# Antibody Fv mutations against a Bacteroidota DUF6966 protein

The starting design is an antibody Fv that sits on a helical surface of a DUF6966 domain-containing protein from Bacteroidota. Every structure and outcome here is a computer prediction, and none comes from an experiment.

Target sequence: MTELQDKLIEELQNLTDLLDKYDVKNWSLTFSKIQKMIDNGDKRGIDSLKNVRGGMGSFTDLVICQINGHRIMKNEEDYANTELIRLGNLVFNTADKLNREINKNSA

Starting design: VH: EVKLLESGGGLVQPGGSQKLSCAASGFTFSEYFMSWVRQAPGKGLEWIGEIGRSGKYTNYTPSLKDKFIISRDNAKNTLYLQMSKVRSEDTALYYCARQLSAHSEYWGQGTTLTVSS VL: DIVMTQAAFSNPVTLGTSASISCRSSKSLDGQIFGILLYWYLQKPGQSPQLLIYQVSKRASGVPDRFSSSGSGTDFTLRISRVEAEDVGVYYCAQFSDGAYTFGGGTKLEIK

Folding the sequences together gives this model.
């Protein structure tokens, strides 16, 4: 298991923990499935990460808030969404690095 | 109510090792990412790295990655910074901080490490 | 590594007037997928840093509305309207991208 692969698994765990805390079930399940793929060495997990980024209703449009039906107090929304940005950026940056490494055959 | 108290600084010889501690109280320590930040005399702030809630995830400034080890003991509400092969440029005030990325952020008062030449 | 550059703010300001502090990144921060994580801190003499602004333009809890911040790309600005005596200190910008926090060198604000 590569250093980047291990790092991605832990970053996905941090992201799913945040989503679980506020009961964001659909996305928590999605990233948990991707984490299992990465943990098993299934590189289709990286492709699945790319696919959550685009389009209307995508993960990049997620706002954790009561109005969207999430289990969160209003005074926690700024914390939760700031952390969502940070942890999301970490996951996708590491995934991009890992994808580049795999596709170039690490020459 | 939130309190972070760094300790373990002092005078150290070049090439030596040092372990800094940060005692946390007034919040549920295990629910927060923790960071170390240092400030050399008369200089700006430098992020050393962070540690995730369980202690399994660490993330460091790339140029410092091999010099520092961040760890935590959630049963003791304590954050640690292990340093090896210290040099004069490691002389600084070392802060621990809670959750740097959001408005729930809190900083300790720091502990000073002085590396004699 | 992304370098954050701050021009030294050497001119003392008169109480009650406005001040601006600039911060420039060595690389555009617009490329972050989920948003720009840019921060402003105040370090008063002898004190730990205090968060003023997060996520480019959001004020931290307890920070007066006379502090504001804006910017994109490589250029970010902290503005202080109606400067008060307790605003004296060193202002740092910081960013989180590419897996690391990086701080600017700081800009000292002085009162006439």
């Amino acid at each position: 298991m590569t250093e980047l692969q291990d790092k991605l698994i832990e970053e996905l765990q941090n992201l799913t923990d945040l989503l679980d805390k506020y009961d964001v079930k659909n996305w928590s399940l999605t990233f948990s499935k991707i984490q299992k793929m990465i943990d098993n060495g299934d590189k289709r997990g990286i492709d699945s990460l790319k696919n959550v980024r685009g389009g209307m209703g995508s993960f990049t449009d997620l706002v954790i808030c009561q109005i969207n039906g999430h289990r969160i107090m209003k005074n926690e929304e700024d914390y939760a969404n700031t952390e969502l940005i940070r942890l999301g950026n970490l996951v996708f940056n590491t995934a991009d690095k890992l994808n580049r490494e795999i596709n170039k055959n690490s020459a | 109510e939130v309190k972070l108290l760094e300790s373990g600084g002092g005078l150290v010889q070049p090439g030596g090792s040092q372990k800094l501690s940060c005692a946390a109280s007034g919040f549920t320590f295990s629910e927060y990412f923790m960071s170390w930040v240092r400030q050399a005399p008369g200089k700006g702030l430098e992020w050393i790295g962070e540690i995730g809630r369980s202690g399994k995830y660490t993330n460091y400034t790339p140029s410092l990655k091999d010099k520092f080890i961040i760890s935590r003991d959630n049963a003791k509400n304590t954050l640690y910074l292990q340093m090896s092969k210290v040099r004069s440029e490691d002389t600084a005030l070392y802060y621990c901080a809670r959750q740097l990325s959001a408005h729930s952020e809190y900083w300790g008062q720091g502990t000073t490490l002085t590396v004699s030449s | 590594d992304i370098v954050m550059t701050q021009a030294a703010f050497s001119n003392p300001v008169t109480l009650g007037t406005s001040a601006s502090i600039s911060c420039r990144s060595s690389k555009s921060l617009d490329g972050q997928i989920f948003g720009i994580l840019l921060y402003w801190y105040l370090q008063k003499p002898g004190q730990s840093p205090q968060l003023l602004i997060y996520q480019v333009s959001k004020r931290a809890s307890g920070v007066p509305d006379r502090f504001s911040s804006s910017g994109s790309g490589t250029d970010f600005t902290l503005r202080i309207s109606r400067v008060e005596a307790e605003d004296v200190g060193v202002y740092y910008c910081a960013q989180f991208s590419d897996g690391a926090y990086t701080f600017g060198g700081g800009t000292k604000l002085e009162i006439k």

Heavy-chain residues carry H:, light-chain residues carry L:, and target residues have no prefix. Numbering is sequential along each chain, not by an antibody scheme.

Target R86 lies between the chains, forming a salt bridge with H:E50 and touching H:F33, L:L37 and L:F96. CDR-L1 covers the patch around I85, N89 and F92, CDR-H2 reaches K7, E10 and E11, and CDR-H3 meets D78, Y79 and E83. Each round mutates the reference, meaning the best design so far, and is compared with it.

## Round 1: H:S104L and L:I33P

H:S104 grazes Y79. L:I33 rests on R53 and F92, and its backbone hydrogen-bonds to N89. The predicted effect is neutral, so the reference stays.

H:L104 finds no steady contact, while L:P33 lies against R53 and N89. Nearby in CDR-H3, new packing may offset the loss of H:Q99's contacts with Y79 and E83.

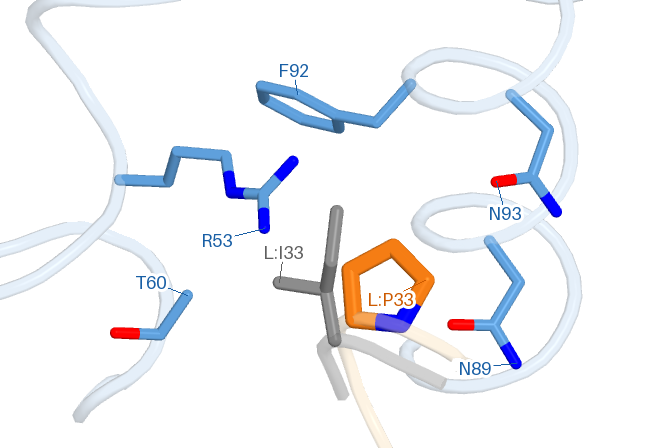
L:I33P near R53, N89 and F92, with the old side chain gray, the new one orange and target residues blue. In every panel, a dashed line is a polar contact in that particular model; the discussion ignores those that don't recur across predictions.

## Round 2: L:F96Q

L:F96, in CDR-L3, lies against R86 and L90. With glutamine there, the predicted effect is strongly negative, and the mutation is dropped.

No reliable pose emerges. An aromatic ring can cover both an arginine and a leucine, which a flexible polar amide probably cannot.

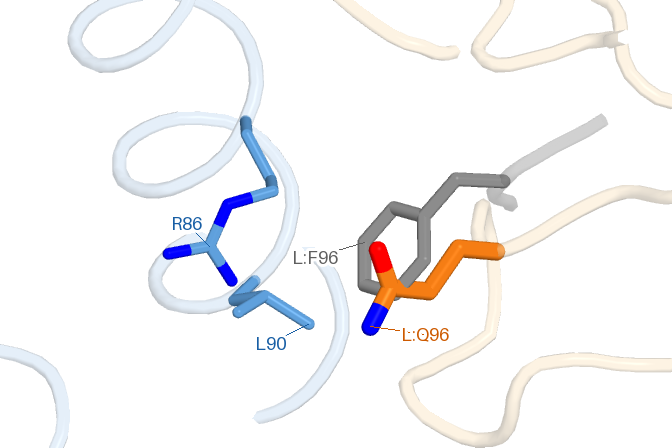
L:F96Q beside R86 and L90.

## Round 3: H:F33Y

H:F33, in CDR-H1, contacts N14 and R86. Adding a hydroxyl has a large negative predicted effect, and phenylalanine stays.

The model cannot place this variant with confidence. The hydroxyl may be awkward to accommodate near R86, though no contacts are available to show this.

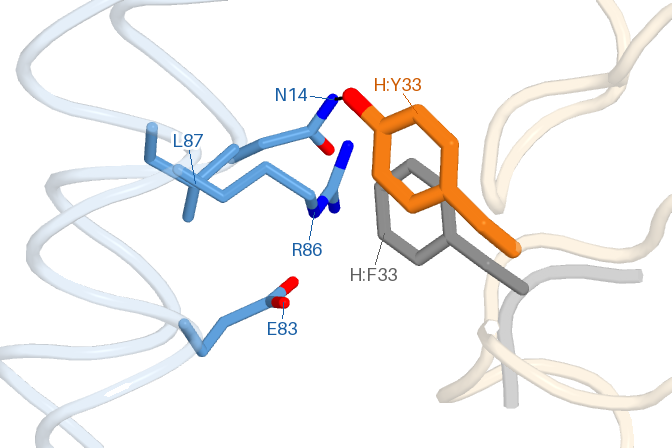
H:F33Y among N14, E83, R86 and L87.

## Round 4: H:R53T and L:Y101F

H:R53, in CDR-H2, only brushes D17, as L:Y101, in CDR-L3, does R86. The predicted effect is sharply negative, and neither mutation is kept.

The binding mode becomes uncertain. Such light contacts do not explain the loss, and either mutation could be responsible.

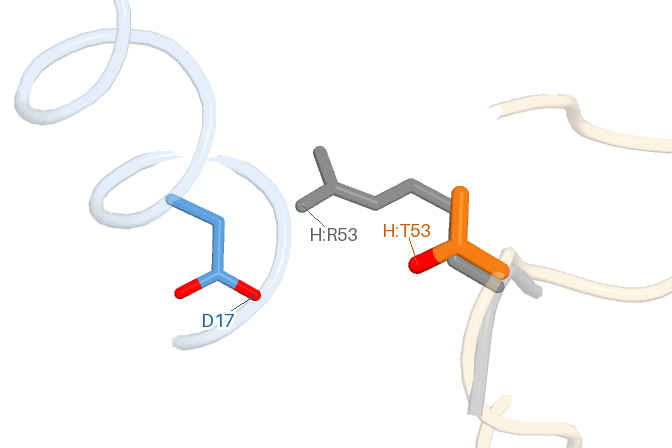
H:R53T near D17, with the variant laid onto the earlier design's pose.

## Round 5: H:Y57I and L:F34L

H:Y57, in CDR-H2, lies across E10 and E11 and hydrogen-bonds to E11. L:F34, in CDR-L1, nestles among F59, T60, I85, G88, N89 and F92. The pair is rejected, with a strongly negative predicted effect.

H:I57 keeps the packing without the hydrogen bond. L:L34 stops packing on N89 but retains its backbone bond there. CDR-H3 loses contacts with Y79 and R86, so the cost may arise away from the mutated sites.

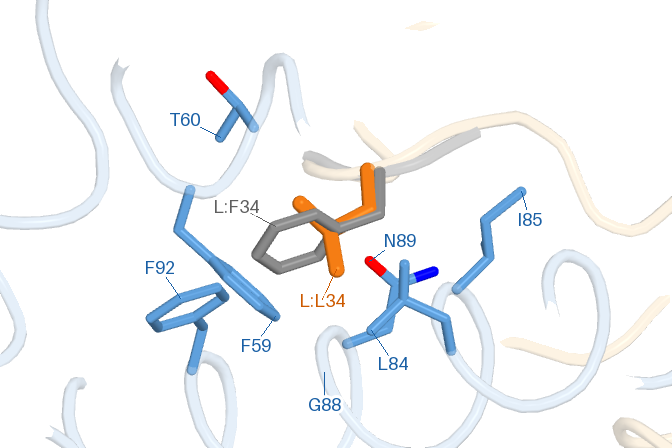
L:F34L among F59, T60, I85, G88, N89 and F92.

## Round 6: L:I33P

L:I33 touches R53 and F92, with a backbone bond to N89. Proline alone has a positive predicted effect, and this variant becomes the reference.

L:P33 sits against N89, F92 and N93, and neighboring L:F34 now reaches R53. The backbone bond is gone, but proline may stiffen the loop in a useful shape. This implies that H:S104L cancelled the benefit in round 1.

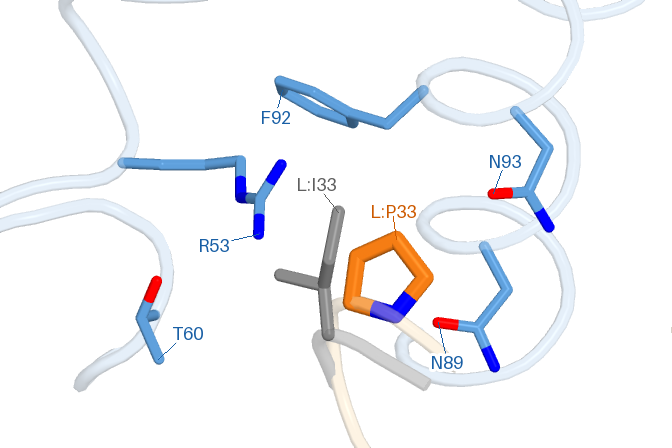
L:I33P beside R53, N89, F92 and N93.

## Round 7: H:R53M and H:Y57A

H:R53 skims D17 and L18, while H:Y57 covers K7, E10 and E11 and hydrogen-bonds to E11. The predicted effect is negligible, leaving the reference unchanged.

H:M53 settles onto D17 and L18, and H:E31 reaches K21, but H:A57 touches only E10 and the L:D98 salt bridge to K97 disappears. Gains and losses plausibly balance.

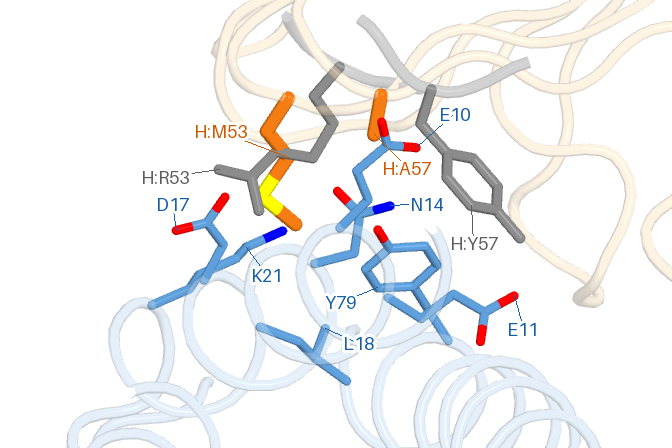
H:Y57A and H:R53M near E10, E11, D17 and L18.

## Round 8: L:P33F and L:F96I

L:P33 contacts N89, F92 and N93, and L:F96 covers R86 and L90. Replacing both has a large negative predicted effect, so both stay.

No dependable pose results. Losing the proline's rigidity or the ring over R86 could each contribute, and this round cannot separate them.

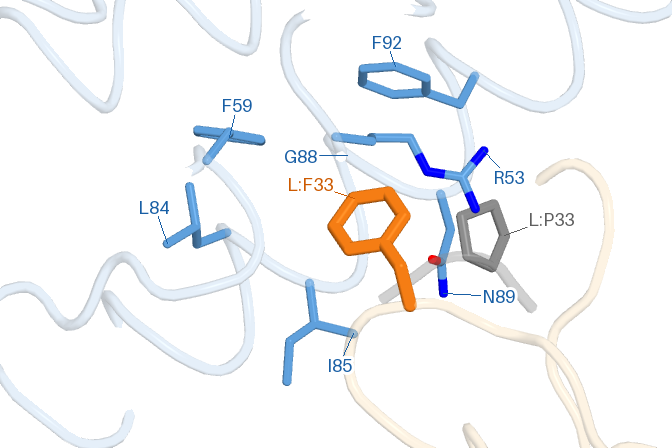
L:P33F near R53, N89 and F92, with the variant laid onto the earlier design's pose.

## Round 9: H:Y57A and L:F34Y

H:Y57 spans K7, E10 and E11, and L:F34 fills the patch around F59, I85 and F92. The predicted effect is heavily negative, and the variant is discarded.

Its placement is unresolved. H:Y57A was tolerated alongside H:R53M, so the trouble may be the missing methionine, the added hydroxyl, or the disturbance of both ends of the interface at once.

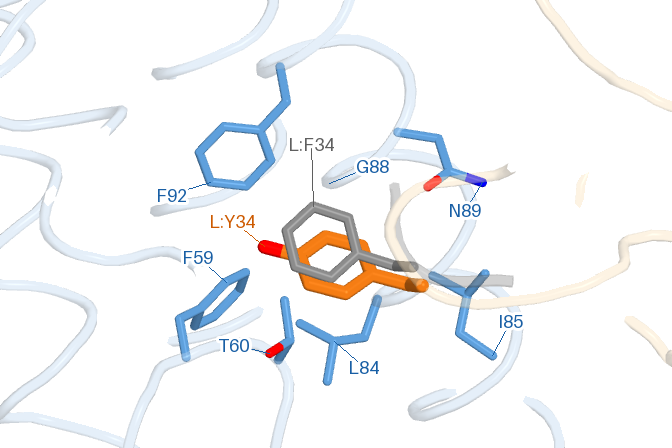
L:F34Y among F59, T60, I85 and F92.

## Round 10: H:R53H and L:F96L

H:R53 lightly touches D17 and L18, and L:F96 rests on R86 and L90. The reference holds, as the predicted effect is strongly negative.

H:H53 packs against N14 and hydrogen-bonds to it, while L:L96 keeps R86 but loses L90. Together with round 2, this points toward the lost ring, although the histidine is not cleared.

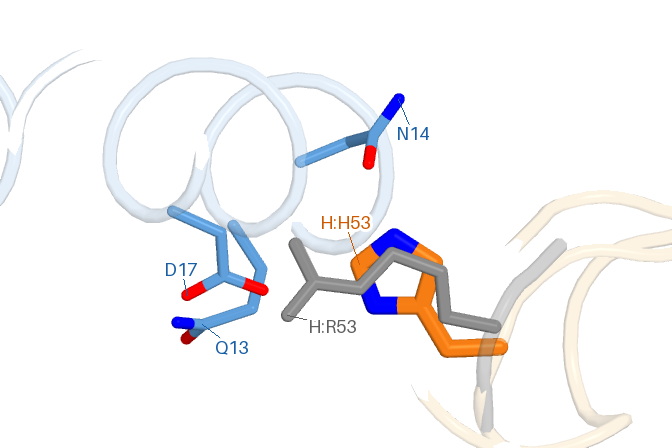
H:R53H near Q13, N14 and D17, with the old binder laid onto the new pose.

## Round 11: L:L37Y and L:Y101I

L:L37, in CDR-L1, sits on I85 and R86, and L:Y101 grazes R86. This pair has a severely negative predicted effect and is not adopted.

The model offers no trustworthy pose. Tyrosine may be too bulky in place of L:L37, though the isoleucine could also matter.

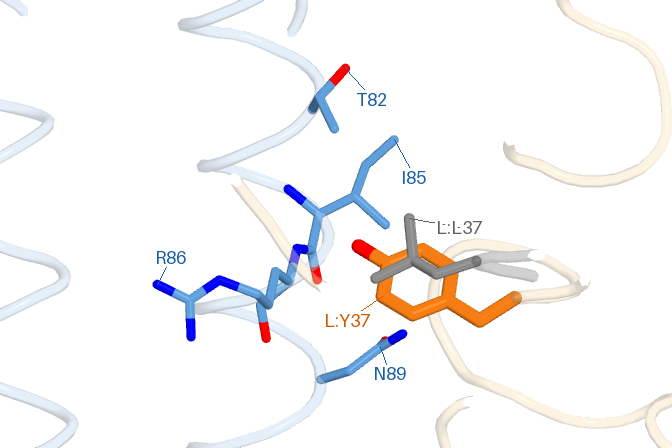
L:L37Y beside T82, I85, R86 and N89.

## Round 12: H:A102D and L:G99S

H:A102, in CDR-H3, brushes Y79 and T82, and L:G99, in CDR-L3, brushes L90. The predicted effect is negative by a wide margin, and both mutations are dropped.

H:D102 lands close to E76, where like charges probably repel. L:S99 makes only glancing contacts, including L90 and K97, and its share of the loss is unknown.

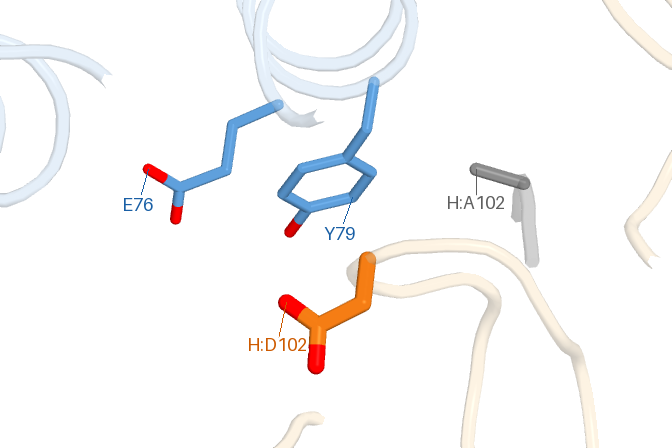
H:A102D near E76 and Y79, with the old binder laid onto the new pose.

## Round 13: H:F33G and H:Q99A

H:F33 lies against N14 and R86. H:Q99, in CDR-H3, rests on Y79 and hydrogen-bonds to E83. Trimming both has a large negative predicted effect, and the reference stays.

H:G33 has no steady contact, and H:A99 hardly reaches Y79. The pair likely leaves a gap near R86 that new contacts at N14, D17 and K21 cannot make up for.

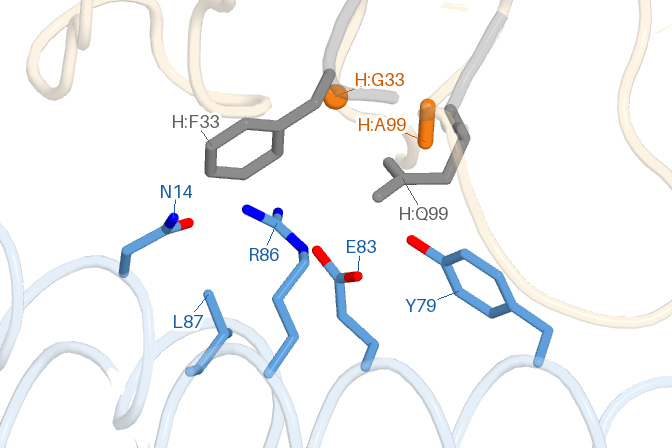
H:Q99A and H:F33G near N14, Y79, E83 and R86.

## Round 14: H:Y57L and L:F34L

H:Y57 covers K7, E10 and E11, with a hydrogen bond to E11. L:F34 occupies the patch around F59, I85 and F92, also touching R53 and N89. The predicted effect is positive, and both leucines enter the reference.

H:L57 keeps the packing without the hydrogen bond. L:L34 gives up packing on R53 and N89 but retains the hydrophobic patch and its backbone bond. H:F33 gains L87, H:R53 bonds to N14, and H:K56 meets E10.

Round 5 also included L:F34L. The contrast may reflect leucine fitting better than β-branched isoleucine in place of H:Y57, or the presence of L:P33.

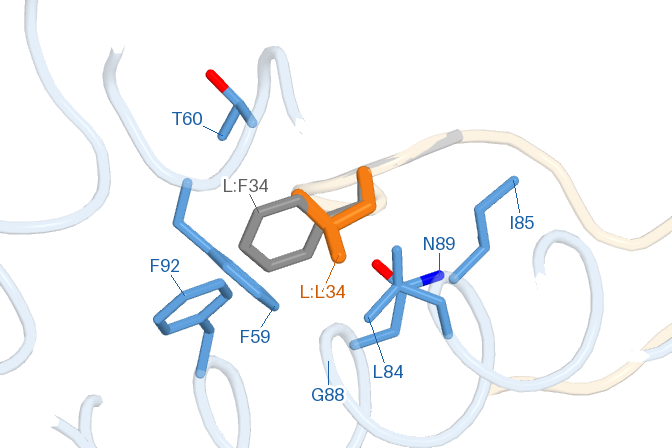
L:F34L among F59, T60, I85, G88 and F92.

## Round 15: H:R53F and L:Y101L

H:R53 now hydrogen-bonds to N14, and L:Y101 still just grazes R86. With a positive predicted effect, this pair is carried forward.

H:F53 lies against N14, D17 and L87 and bonds to N14 through its backbone. L:L101 has no steady contact, and H:Q99 lets go of Y79 and E83. The ring's broader packing is a plausible source of the gain, but neither mutation is tested alone.

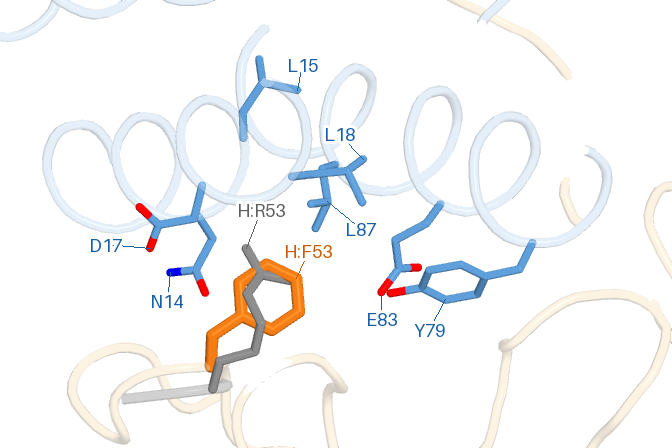
H:R53F among N14, D17, L18 and L87.

## Round 16: H:L100M

H:L100, in CDR-H3, only just reaches R86. Methionine makes essentially no predicted difference and is not kept.

H:M100 does pack against R86, but extra contact with this already well-covered arginine seems to add little.

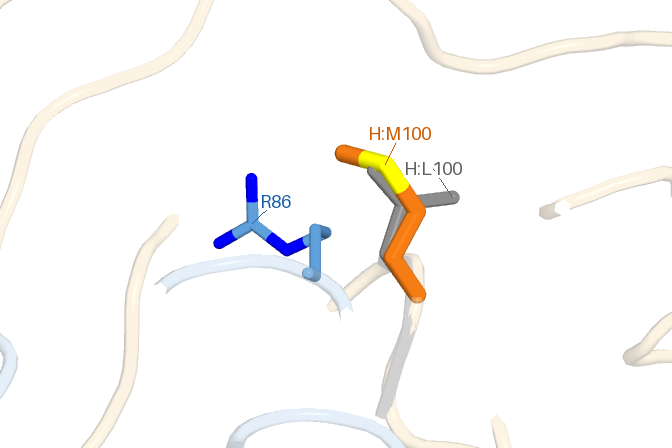
H:L100M beside R86.

## Round 17: L:L34Y and L:Q55V

L:L34 contacts F59, T60, I85, G88 and F92, and L:Q55, in CDR-L2, hydrogen-bonds to T82. The predicted effect is neutral, so the reference stands.

L:Y34 adds packing on R53 and N89, while L:V55 only skims T82, perhaps an even trade. Tyrosine evidently can fit here, so round 9 probably depended on the surrounding sequence.

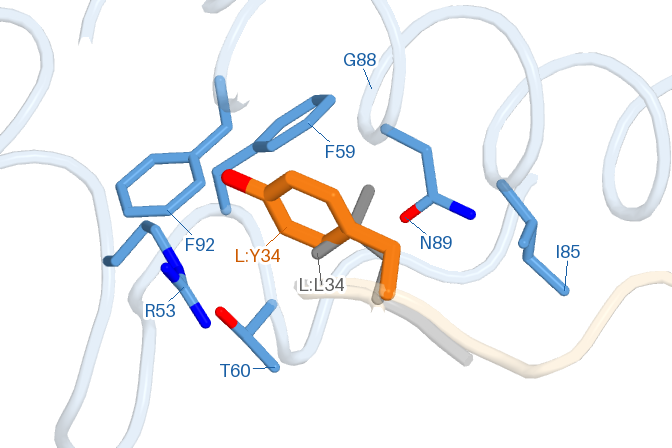
L:L34Y among R53, F59, I85, N89 and F92.

## Round 18: H:F33Y and L:D98Y

H:F33 touches N14, R86 and L87, while L:D98, in CDR-L3, lies at the edge of N93 and K97. The predicted effect is negative, and the pair is set aside.

H:Y33 keeps the ring's contacts, L:Y98 has no steady partner, and CDR-H2 loosens at K7 and N14. The direction matches round 3, suggesting a cost for the hydroxyl, though removing the acid near K97 may contribute.

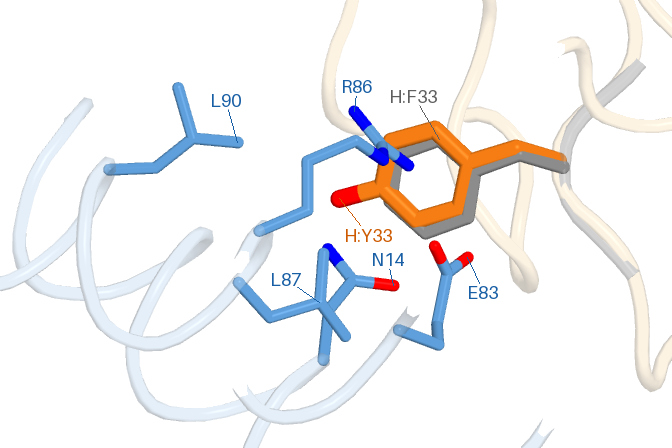
H:F33Y among N14, R86, L87 and L90.

## The final design

The best design is the round 15 variant, carrying H:R53F, H:Y57L, L:I33P, L:F34L and L:Y101L. Its interface is modelled with confidence, and the predicted effect relative to the start is strongly positive.

Final design: VH: EVKLLESGGGLVQPGGSQKLSCAASGFTFSEYFMSWVRQAPGKGLEWIGEIGFSGKLTNYTPSLKDKFIISRDNAKNTLYLQMSKVRSEDTALYYCARQLSAHSEYWGQGTTLTVSS VL: DIVMTQAAFSNPVTLGTSASISCRSSKSLDGQPLGILLYWYLQKPGQSPQLLIYQVSKRASGVPDRFSSSGSGTDFTLRISRVEAEDVGVYYCAQFSDGALTFGGGTKLEIK

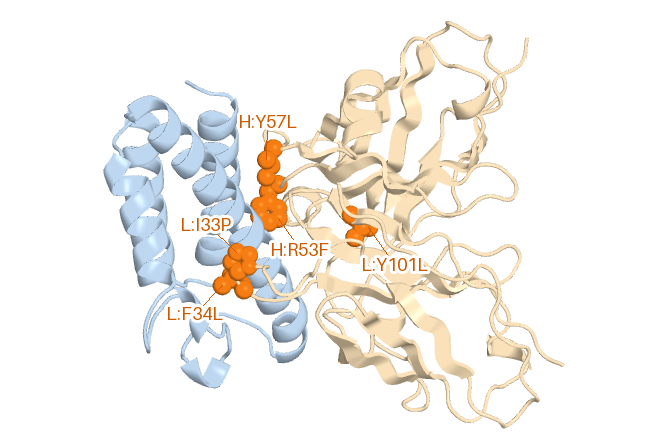
The whole final complex, with the target pale blue, the binder pale orange and side chains that differ from the start as orange spheres.

## What this target wants from a binder

The predictions favor enclosing R86, with the acid H:E50 for its charge and H:F33, L:L37 and L:F96 around it. Both phenylalanines are best kept, since every variant that replaces either fares worse.

Over F59, I85 and F92, they favor rigid L:P33 followed by a hydrophobic residue such as L:L34, with backbone bonds from L:L34 and L:G35 to N89. On the heavy-chain side, they favor H:F53 against N14, D17 and L87, and H:L57 across K7, E10 and E11. Both arrive with partner mutations, so their individual contributions are uncertain.

The predictions argue against a polar substitute for L:F96 and a hydroxyl on H:F33. More tentatively, they disfavor an acid near E76, extra bulk at L:L37 and a gap in place of H:F33 and H:Q99. A hydrogen bond to E11 and a salt bridge to K97 appear dispensable, as the final design has neither.